Researcher: The target is a sulfurtransferase from Thiogranum longum: MGQQLRNVPRDESGLLCDPHDWTPELARELAREDGIEELSEEHWRLIESLRNYYAKYHVPPSSTRICHDTHLTAEATHHLFPNCLEAWRIAGLPDPGEEAKAYLSAE

The starting binder is a nanobody: QVQLQESGGGTVQPGGSLKLSCSAAPETFKNLAEAGWFRQAPGQEREFVAGISLPLGRTYYADSVKGRFTISRDNAMNAVYLQMNSVKAEDTAVYYCAARSSFLLNWRPEDFDYWGQGTQVTVSS

Modelled complex:
């Protein structure tokens, strides 16, 4: 477990309790939990898009909105992350609710 | 405790050039998502000058400095730079380095968590 991740509260699903605890280094540590050793420019673009969306709306975007705003298909997202819920987790965003977790994990 | 350190300020003639540097300890720098430069002239509010996404390298500029100033980063050196070219009298101000751990939609001073002490730039004949 990375050094910062030991000191940051997470819920039972592994999501950050407080998105203000998030940093780029924490994102790298969270990504390593999924076997992603390096975050590429494409990873950072998706992370930035998710955090900007959450900062503005305080809710998760639909999976269609994520793909449109990042110009990523579901296939391209699976190339970068195991699914959209893991992208949400690595972006350090909080529990979006069970319905949202269901559709984010399906993508 | 000071978390960002500026250097490179001083006096420069109109039309001249100056390079400002901003650095942080490695443990601080690795947590930064965005960094930028703000400036403040006497009796005025801090205004945005230039910004950069540290992981992406994407740059942003105030209209008043576009084409004259260039922001850059060197992640290996834990540093951000502002190259000021073709300086004008109206560029005279205290220049502040600022940084944050979030990607945000705007470059307002109140949304930055880390600040330097400021470095004076004076453009005079």

With residues numbered sequentially along each chain, how does it sit?

Modeller: All structures and binding effects here are computed, not measured. The nanobody covers a mostly helical patch. In CDR1, K30 lies against the target's E25 and makes a backbone hydrogen bond to its R28. The binder's N31 hydrogen-bonds to Q4 and T23, its A33 rests on P24, and its E34 is near the like-charged E48.

In CDR2, P55 and L56 meet the target's W44, with L56 also reaching E41 and E48. In CDR3, F103 nestles against the target's W22, W44 and E48, while L105 touches its N52 and K56.

Researcher: Which way does binding move with F103T?

Modeller: It is predicted to deteriorate. The binder's phenylalanine lies against the target's W22, W44 and E48, and with threonine there is no reliable placement of the nanobody. A small polar side chain probably cannot cover two tryptophans as a flat ring does.

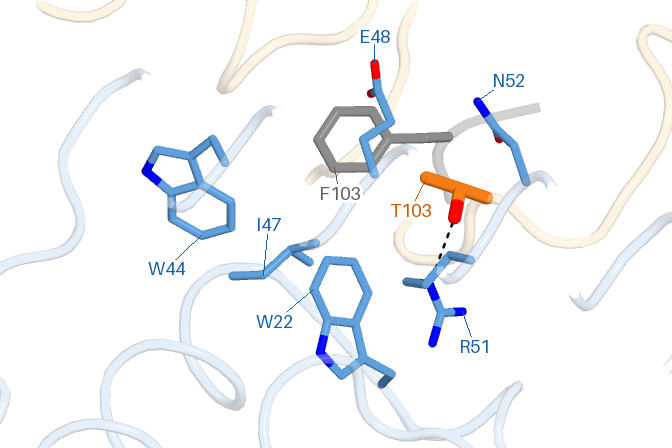
F103T beside the target's W22, W44 and E48, with the old side chain gray, the new one orange and target residues blue. These views use one predicted model apiece and draw its polar contacts as dashes; the discussion ignores those that don't recur across predictions.

Researcher: Is the interaction likely to be reinforced by S102T+L105R?

Modeller: Yes, it is predicted to be stronger. The binder's S102 only grazes the target's R51, whereas T102 hydrogen-bonds to it. R105 gives up leucine's contacts with the target's N52 and K56 and puts a positive charge near that lysine. The hydrogen bond looks the more helpful change, but the two arrive together, so neither can take the credit. Both enter the best design so far.

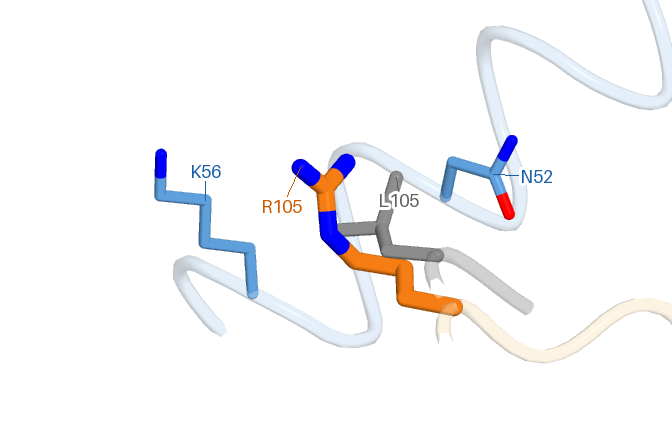
L105R near the target's N52 and K56.

Researcher: Does P55D+S101E weaken binding?

Modeller: Yes, severely, in the prediction, and no convincing complex emerges. The binder's P55 normally rests on the target's W44, and its S101 on T23. Adding negative charges beside an already acidic surface may be costly, as may losing proline's rigidity, but this step cannot separate the causes.

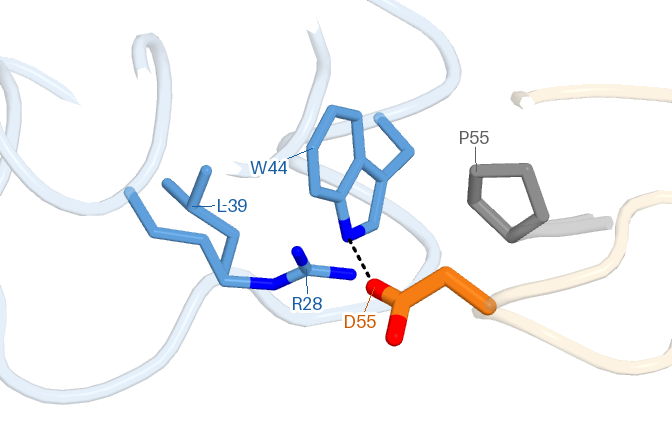
P55D with the target's R28, L39 and W44.

Researcher: How does K30F compare in affinity with the best design so far?

Modeller: It is predicted to fall far short. The binder's lysine lies along the target's E25, with a backbone hydrogen bond to R28, while phenylalanine leaves the binding position uncertain. A long, flexible, positive side chain plausibly suits that glutamate better than a rigid ring.

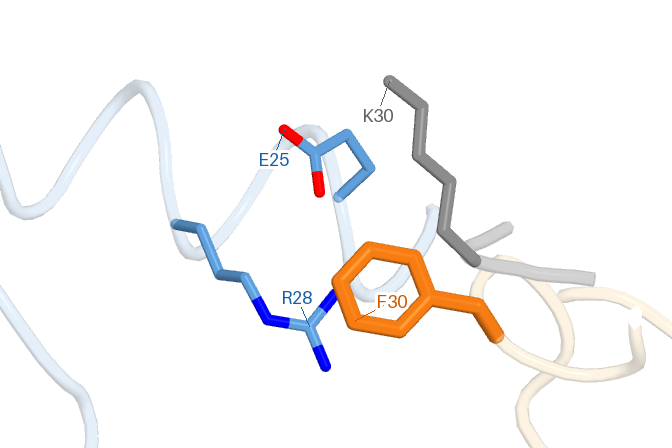
K30F beside the target's E25 and R28.

Researcher: True or false: K30T+R105Y would outperform the best design so far.

Modeller: False, it is expected to underperform badly. Tyrosine removes the binder's positive charge near the target's K56, but threonine removes the lysine lying against E25, and no dependable arrangement results. Given K30F, I suspect position 30, though either substitution could contribute.

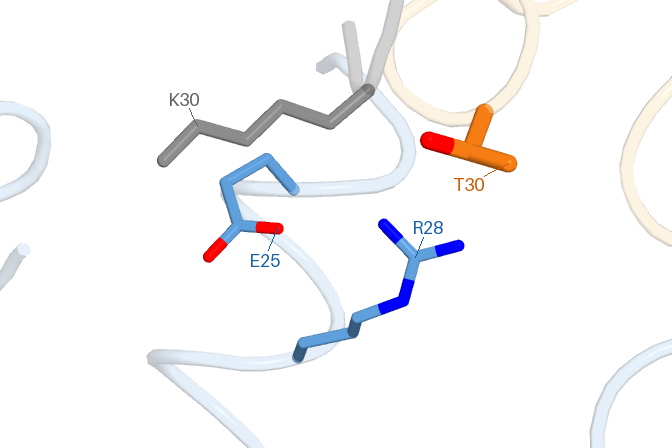
K30T beside the target's E25 and R28.

Researcher: Imagine changing only S101A. How would affinity compare?

Modeller: Predicted affinity is lower. The binder's serine sits against the target's T23, whereas alanine merely brushes W22, T23 and P24. Removing the hydroxyl seems to leave too little side chain for a firm contact with this loop.

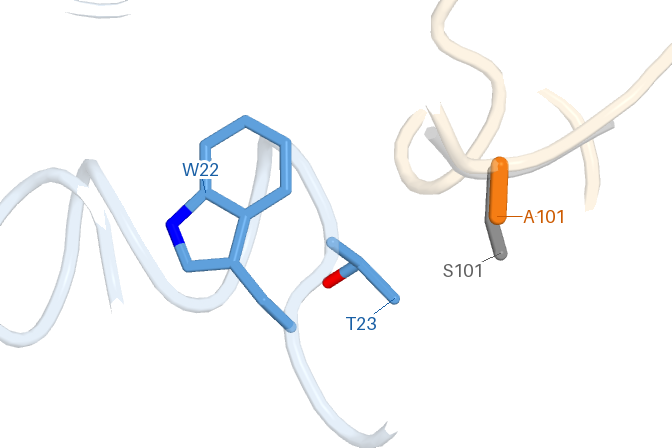
S101A near the target's W22 and T23.

Researcher: In which direction does F103E take binding?

Modeller: Sharply downward, as modelled. In the best design so far, F103 leans on the target's W22 and E48, and with glutamate the complex cannot be placed with confidence. The substitution removes the ring and would bring a negative charge toward E48, both probably unwelcome.

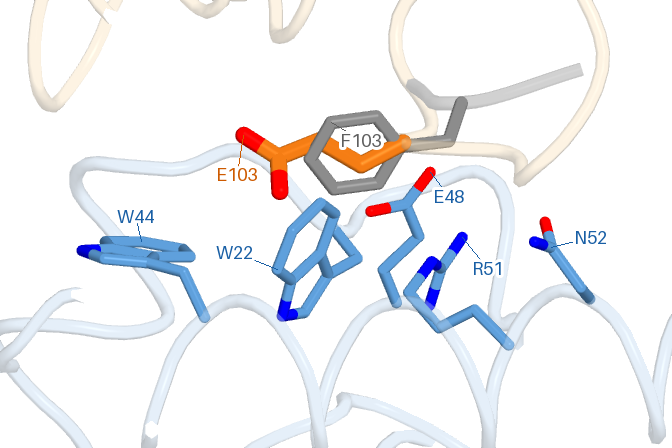
F103E among the target's W22, W44, E48, R51 and N52.

Researcher: Is L56Y likely to reinforce the interaction?

Modeller: No, it likely undermines it. The binder's leucine contacts the target's E41, W44, R45 and E48. Tyrosine keeps the first three and hydrogen-bonds to E48, and the binder's R105 settles against N52. However, the binder's R58 loses a salt bridge with E48. The larger ring may disturb its neighbours, so a new hydrogen bond need not be a net gain.

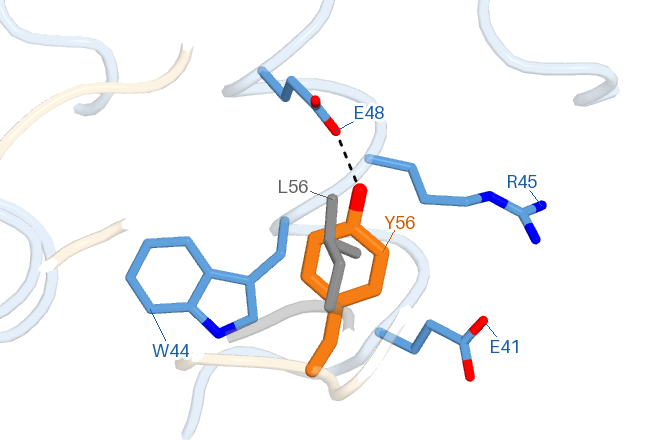
L56Y with the target's E41, W44, R45 and E48.

Researcher: Does S101R weaken binding?

Modeller: No, it is predicted to strengthen it, and R101 joins the best design so far. Both serine and arginine rest against the target's T23, so the contacts do not explain the gain. Greater reach or a positive charge near an acidic surface might help.

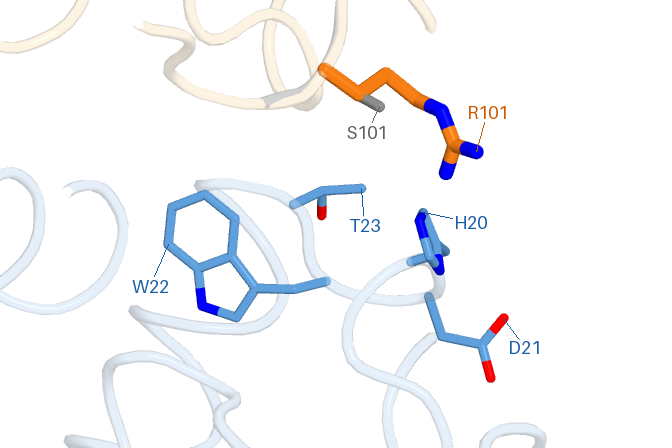
S101R beside the target's H20, D21, W22 and T23.

Researcher: How does R58D compare with the best design so far?

Modeller: It comes out ahead in predicted affinity and is carried forward. The binder's R58 forms a salt bridge with the target's E48 but also sits near the positive R45. Aspartate pairs with R45 instead, while the binder's L56 loses contact with E41. The likely advantage is having a salt bridge without the accompanying repulsion.

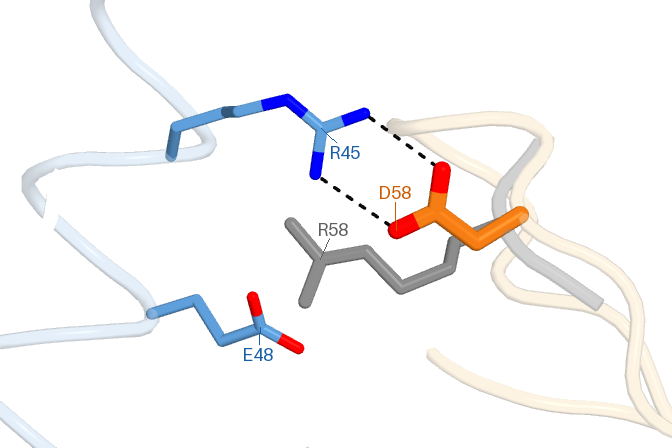
R58D near the target's R45 and E48.

Researcher: True or false: A33V+F103Y would beat the best design so far.

Modeller: False, it is predicted to do much worse, with no trustworthy bound position. The binder's A33 sits against the target's P24, and its F103 against W22 and E48. Both substitutions add bulk at close contacts, so crowding is plausible, but this step cannot say where.

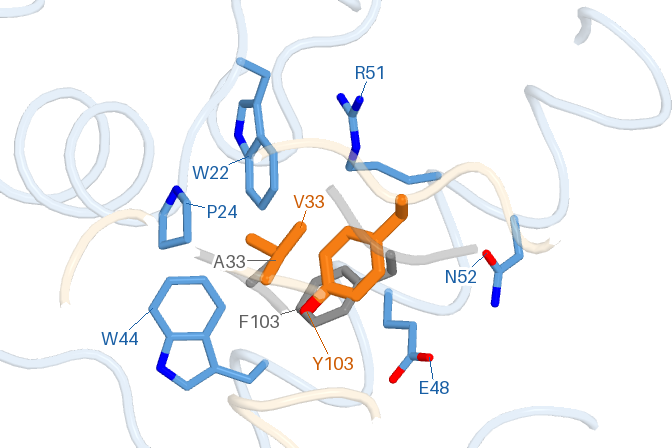
A33V+F103Y with the target's W22, P24, W44 and E48.

Researcher: Suppose the only difference is K30N. What happens to affinity?

Modeller: Computed affinity is far lower. Asparagine keeps the backbone hydrogen bond to the target's R28, but loses both the packing against E25 and a backbone-to-backbone hydrogen bond that K30 makes with it in this design. Lysine's side chain may therefore help hold the CDR1 backbone in place.

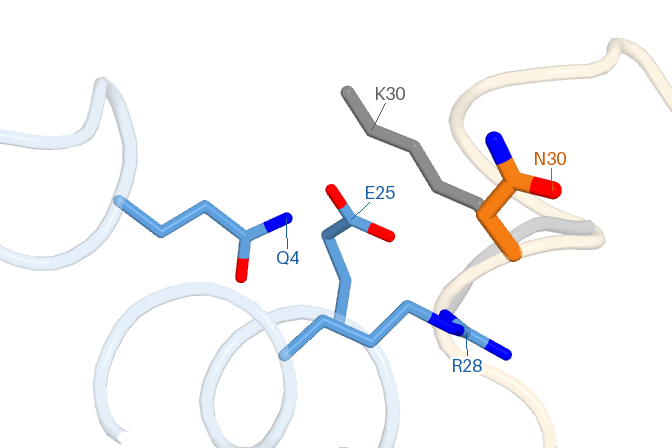
K30N with the target's Q4, E25 and R28.

Researcher: Which way does binding go with F103N?

Modeller: It deteriorates greatly in the prediction. Asparagine loses the target's W22 and only skims E48 and R51. The binder's L104 gains contact with R51, but its K30 loses the backbone bond with E25 and its D58 loses the salt bridge with R45. Those losses in the other two loops suggest that F103 helps seat the whole nanobody.

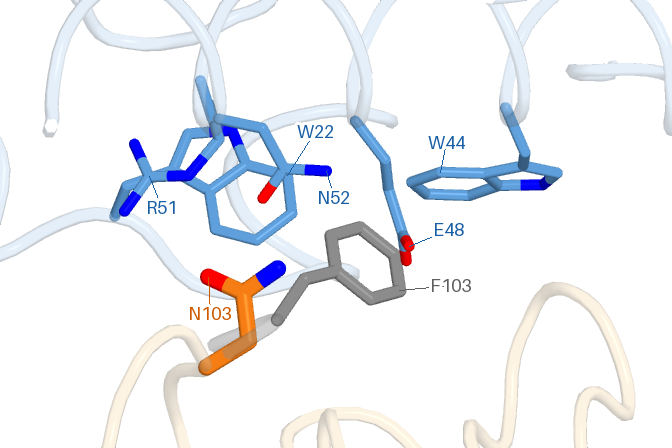
F103N among the target's W22, W44, E48, R51 and N52.

Researcher: Is the interaction likely to be reinforced by R105E?

Modeller: No, it is likely left about as it is, so R105 stays. Arginine hardly reaches the target's N52, while glutamate rests against it and forms a salt bridge with K56. The binder's L56, T102 and F103 also pick up contacts with E41, W22 and W44, respectively. The contacts would suggest a gain and do not explain the tie. Perhaps a salt bridge at this edge, competing with water, is worth little.

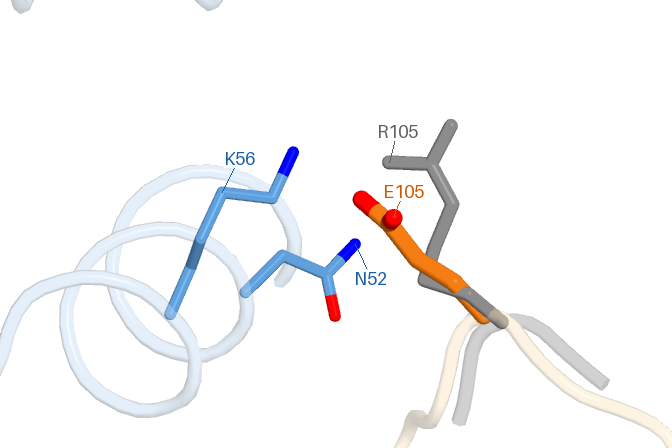
R105E near the target's N52 and K56.

Researcher: Does F103Y alone weaken binding?

Modeller: Yes, predicted binding drops steeply. Phenylalanine's fit against the target's W22 and E48 gives way to an uncertain complex. Tyrosine adds only a hydroxyl, so the site may lack room or a partner for it. This could account for the A33V+F103Y result, leaving the effect of valine unknown.

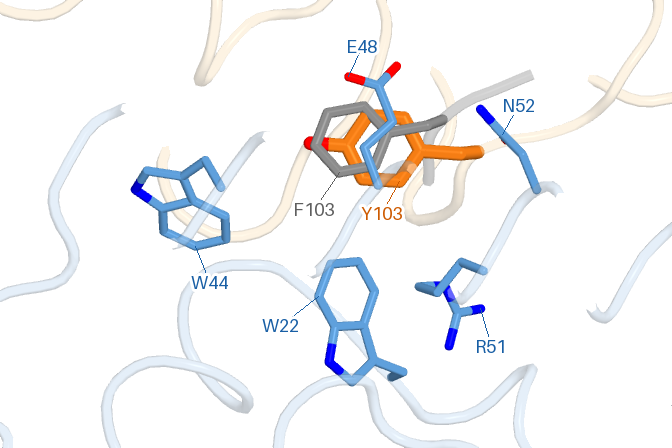
F103Y with the target's W22, W44, E48, R51 and N52.

Researcher: How does D58E+F103Y compare with the best design so far?

Modeller: Its expected affinity falls well short, and the nanobody has no clear placement. The binder's D58 pairs with the target's R45, and glutamate would keep that charge on a longer side chain. Since F103Y alone is so damaging in the prediction, we learn only that D58E does not rescue it.

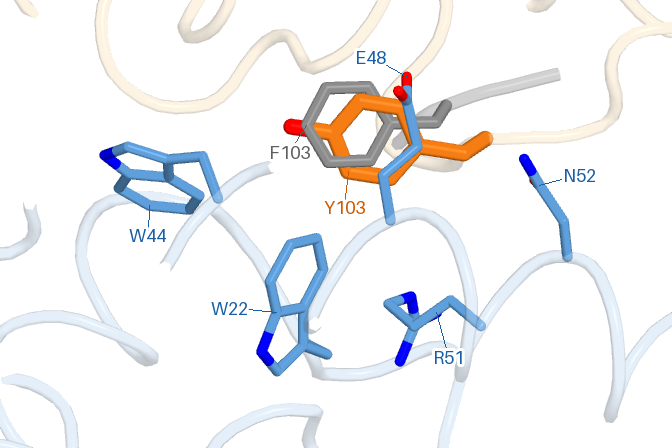
F103Y, from the D58E+F103Y pair, beside the target's W22, W44 and E48.

Researcher: True or false: N31G would outperform the best design so far.

Modeller: False, it is predicted to underperform by a wide margin. The binder's asparagine hydrogen-bonds to the target's Q4 and T23 and lies against T23. With glycine, no credible binding position is found. It offers no side chain for such contacts and may also loosen CDR1.

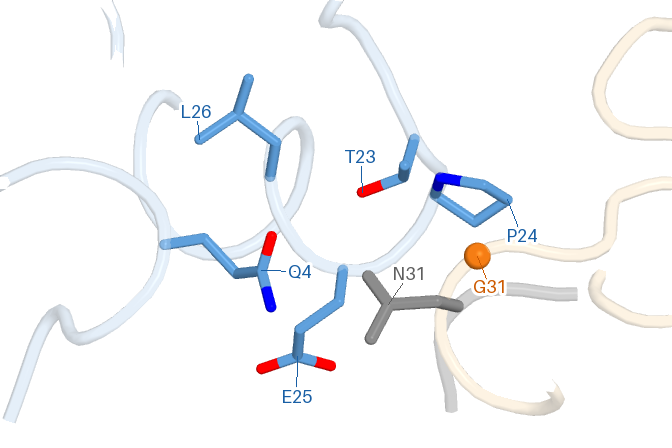
N31G near the target's Q4, T23, P24 and E25.

Researcher: Which design is best overall?

Modeller: The one carrying R58D+S101R+S102T+L105R. It is predicted to bind far better than the start, with a confidently modelled interface.

Its sequence is: QVQLQESGGGTVQPGGSLKLSCSAAPETFKNLAEAGWFRQAPGQEREFVAGISLPLGDTYYADSVKGRFTISRDNAMNAVYLQMNSVKAEDTAVYYCAARRTFLRNWRPEDFDYWGQGTQVTVSS

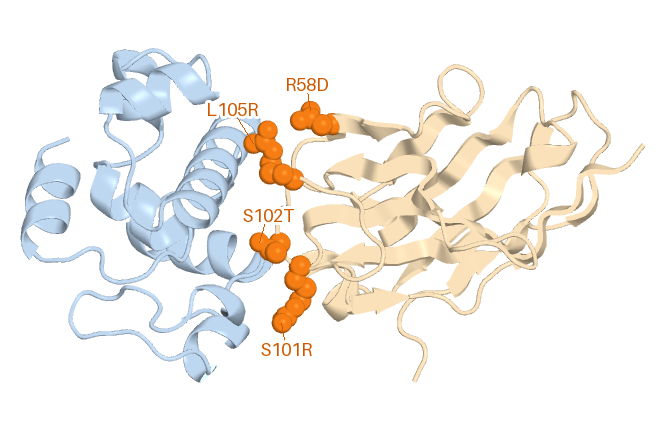
The final complex, with the target pale blue, the binder pale orange and side chains that differ from the start as orange spheres.

Researcher: What does this target want from a binder?

Modeller: The predictions favor phenylalanine at binder position 103, against the target's W22 and E48. Smaller polar residues, glutamate and even tyrosine all fare worse there. In CDR1 they favor a long, positive lysine at 30 along the target's E25, and a hydrogen-bonding asparagine at 31 for Q4 and T23.

In CDR2, they prefer leucine to tyrosine at 56, against the target's W44, and aspartate to arginine at 58, facing R45. In CDR3, arginine is the best residue tried at 101, beside the target's T23. Threonine at 102 supplies a hydrogen bond to R51, although its benefit is never isolated, and 105 accepts either charge. The binder's A33 and P55 cover the target's P24 and W44, but are changed only in pairs, so their tolerance is unknown.

The predictions argue against replacing K30, N31 or F103, trimming 101 to alanine, or placing a positive charge beside the target's R45. They also caution that extra contacts need not mean tighter binding.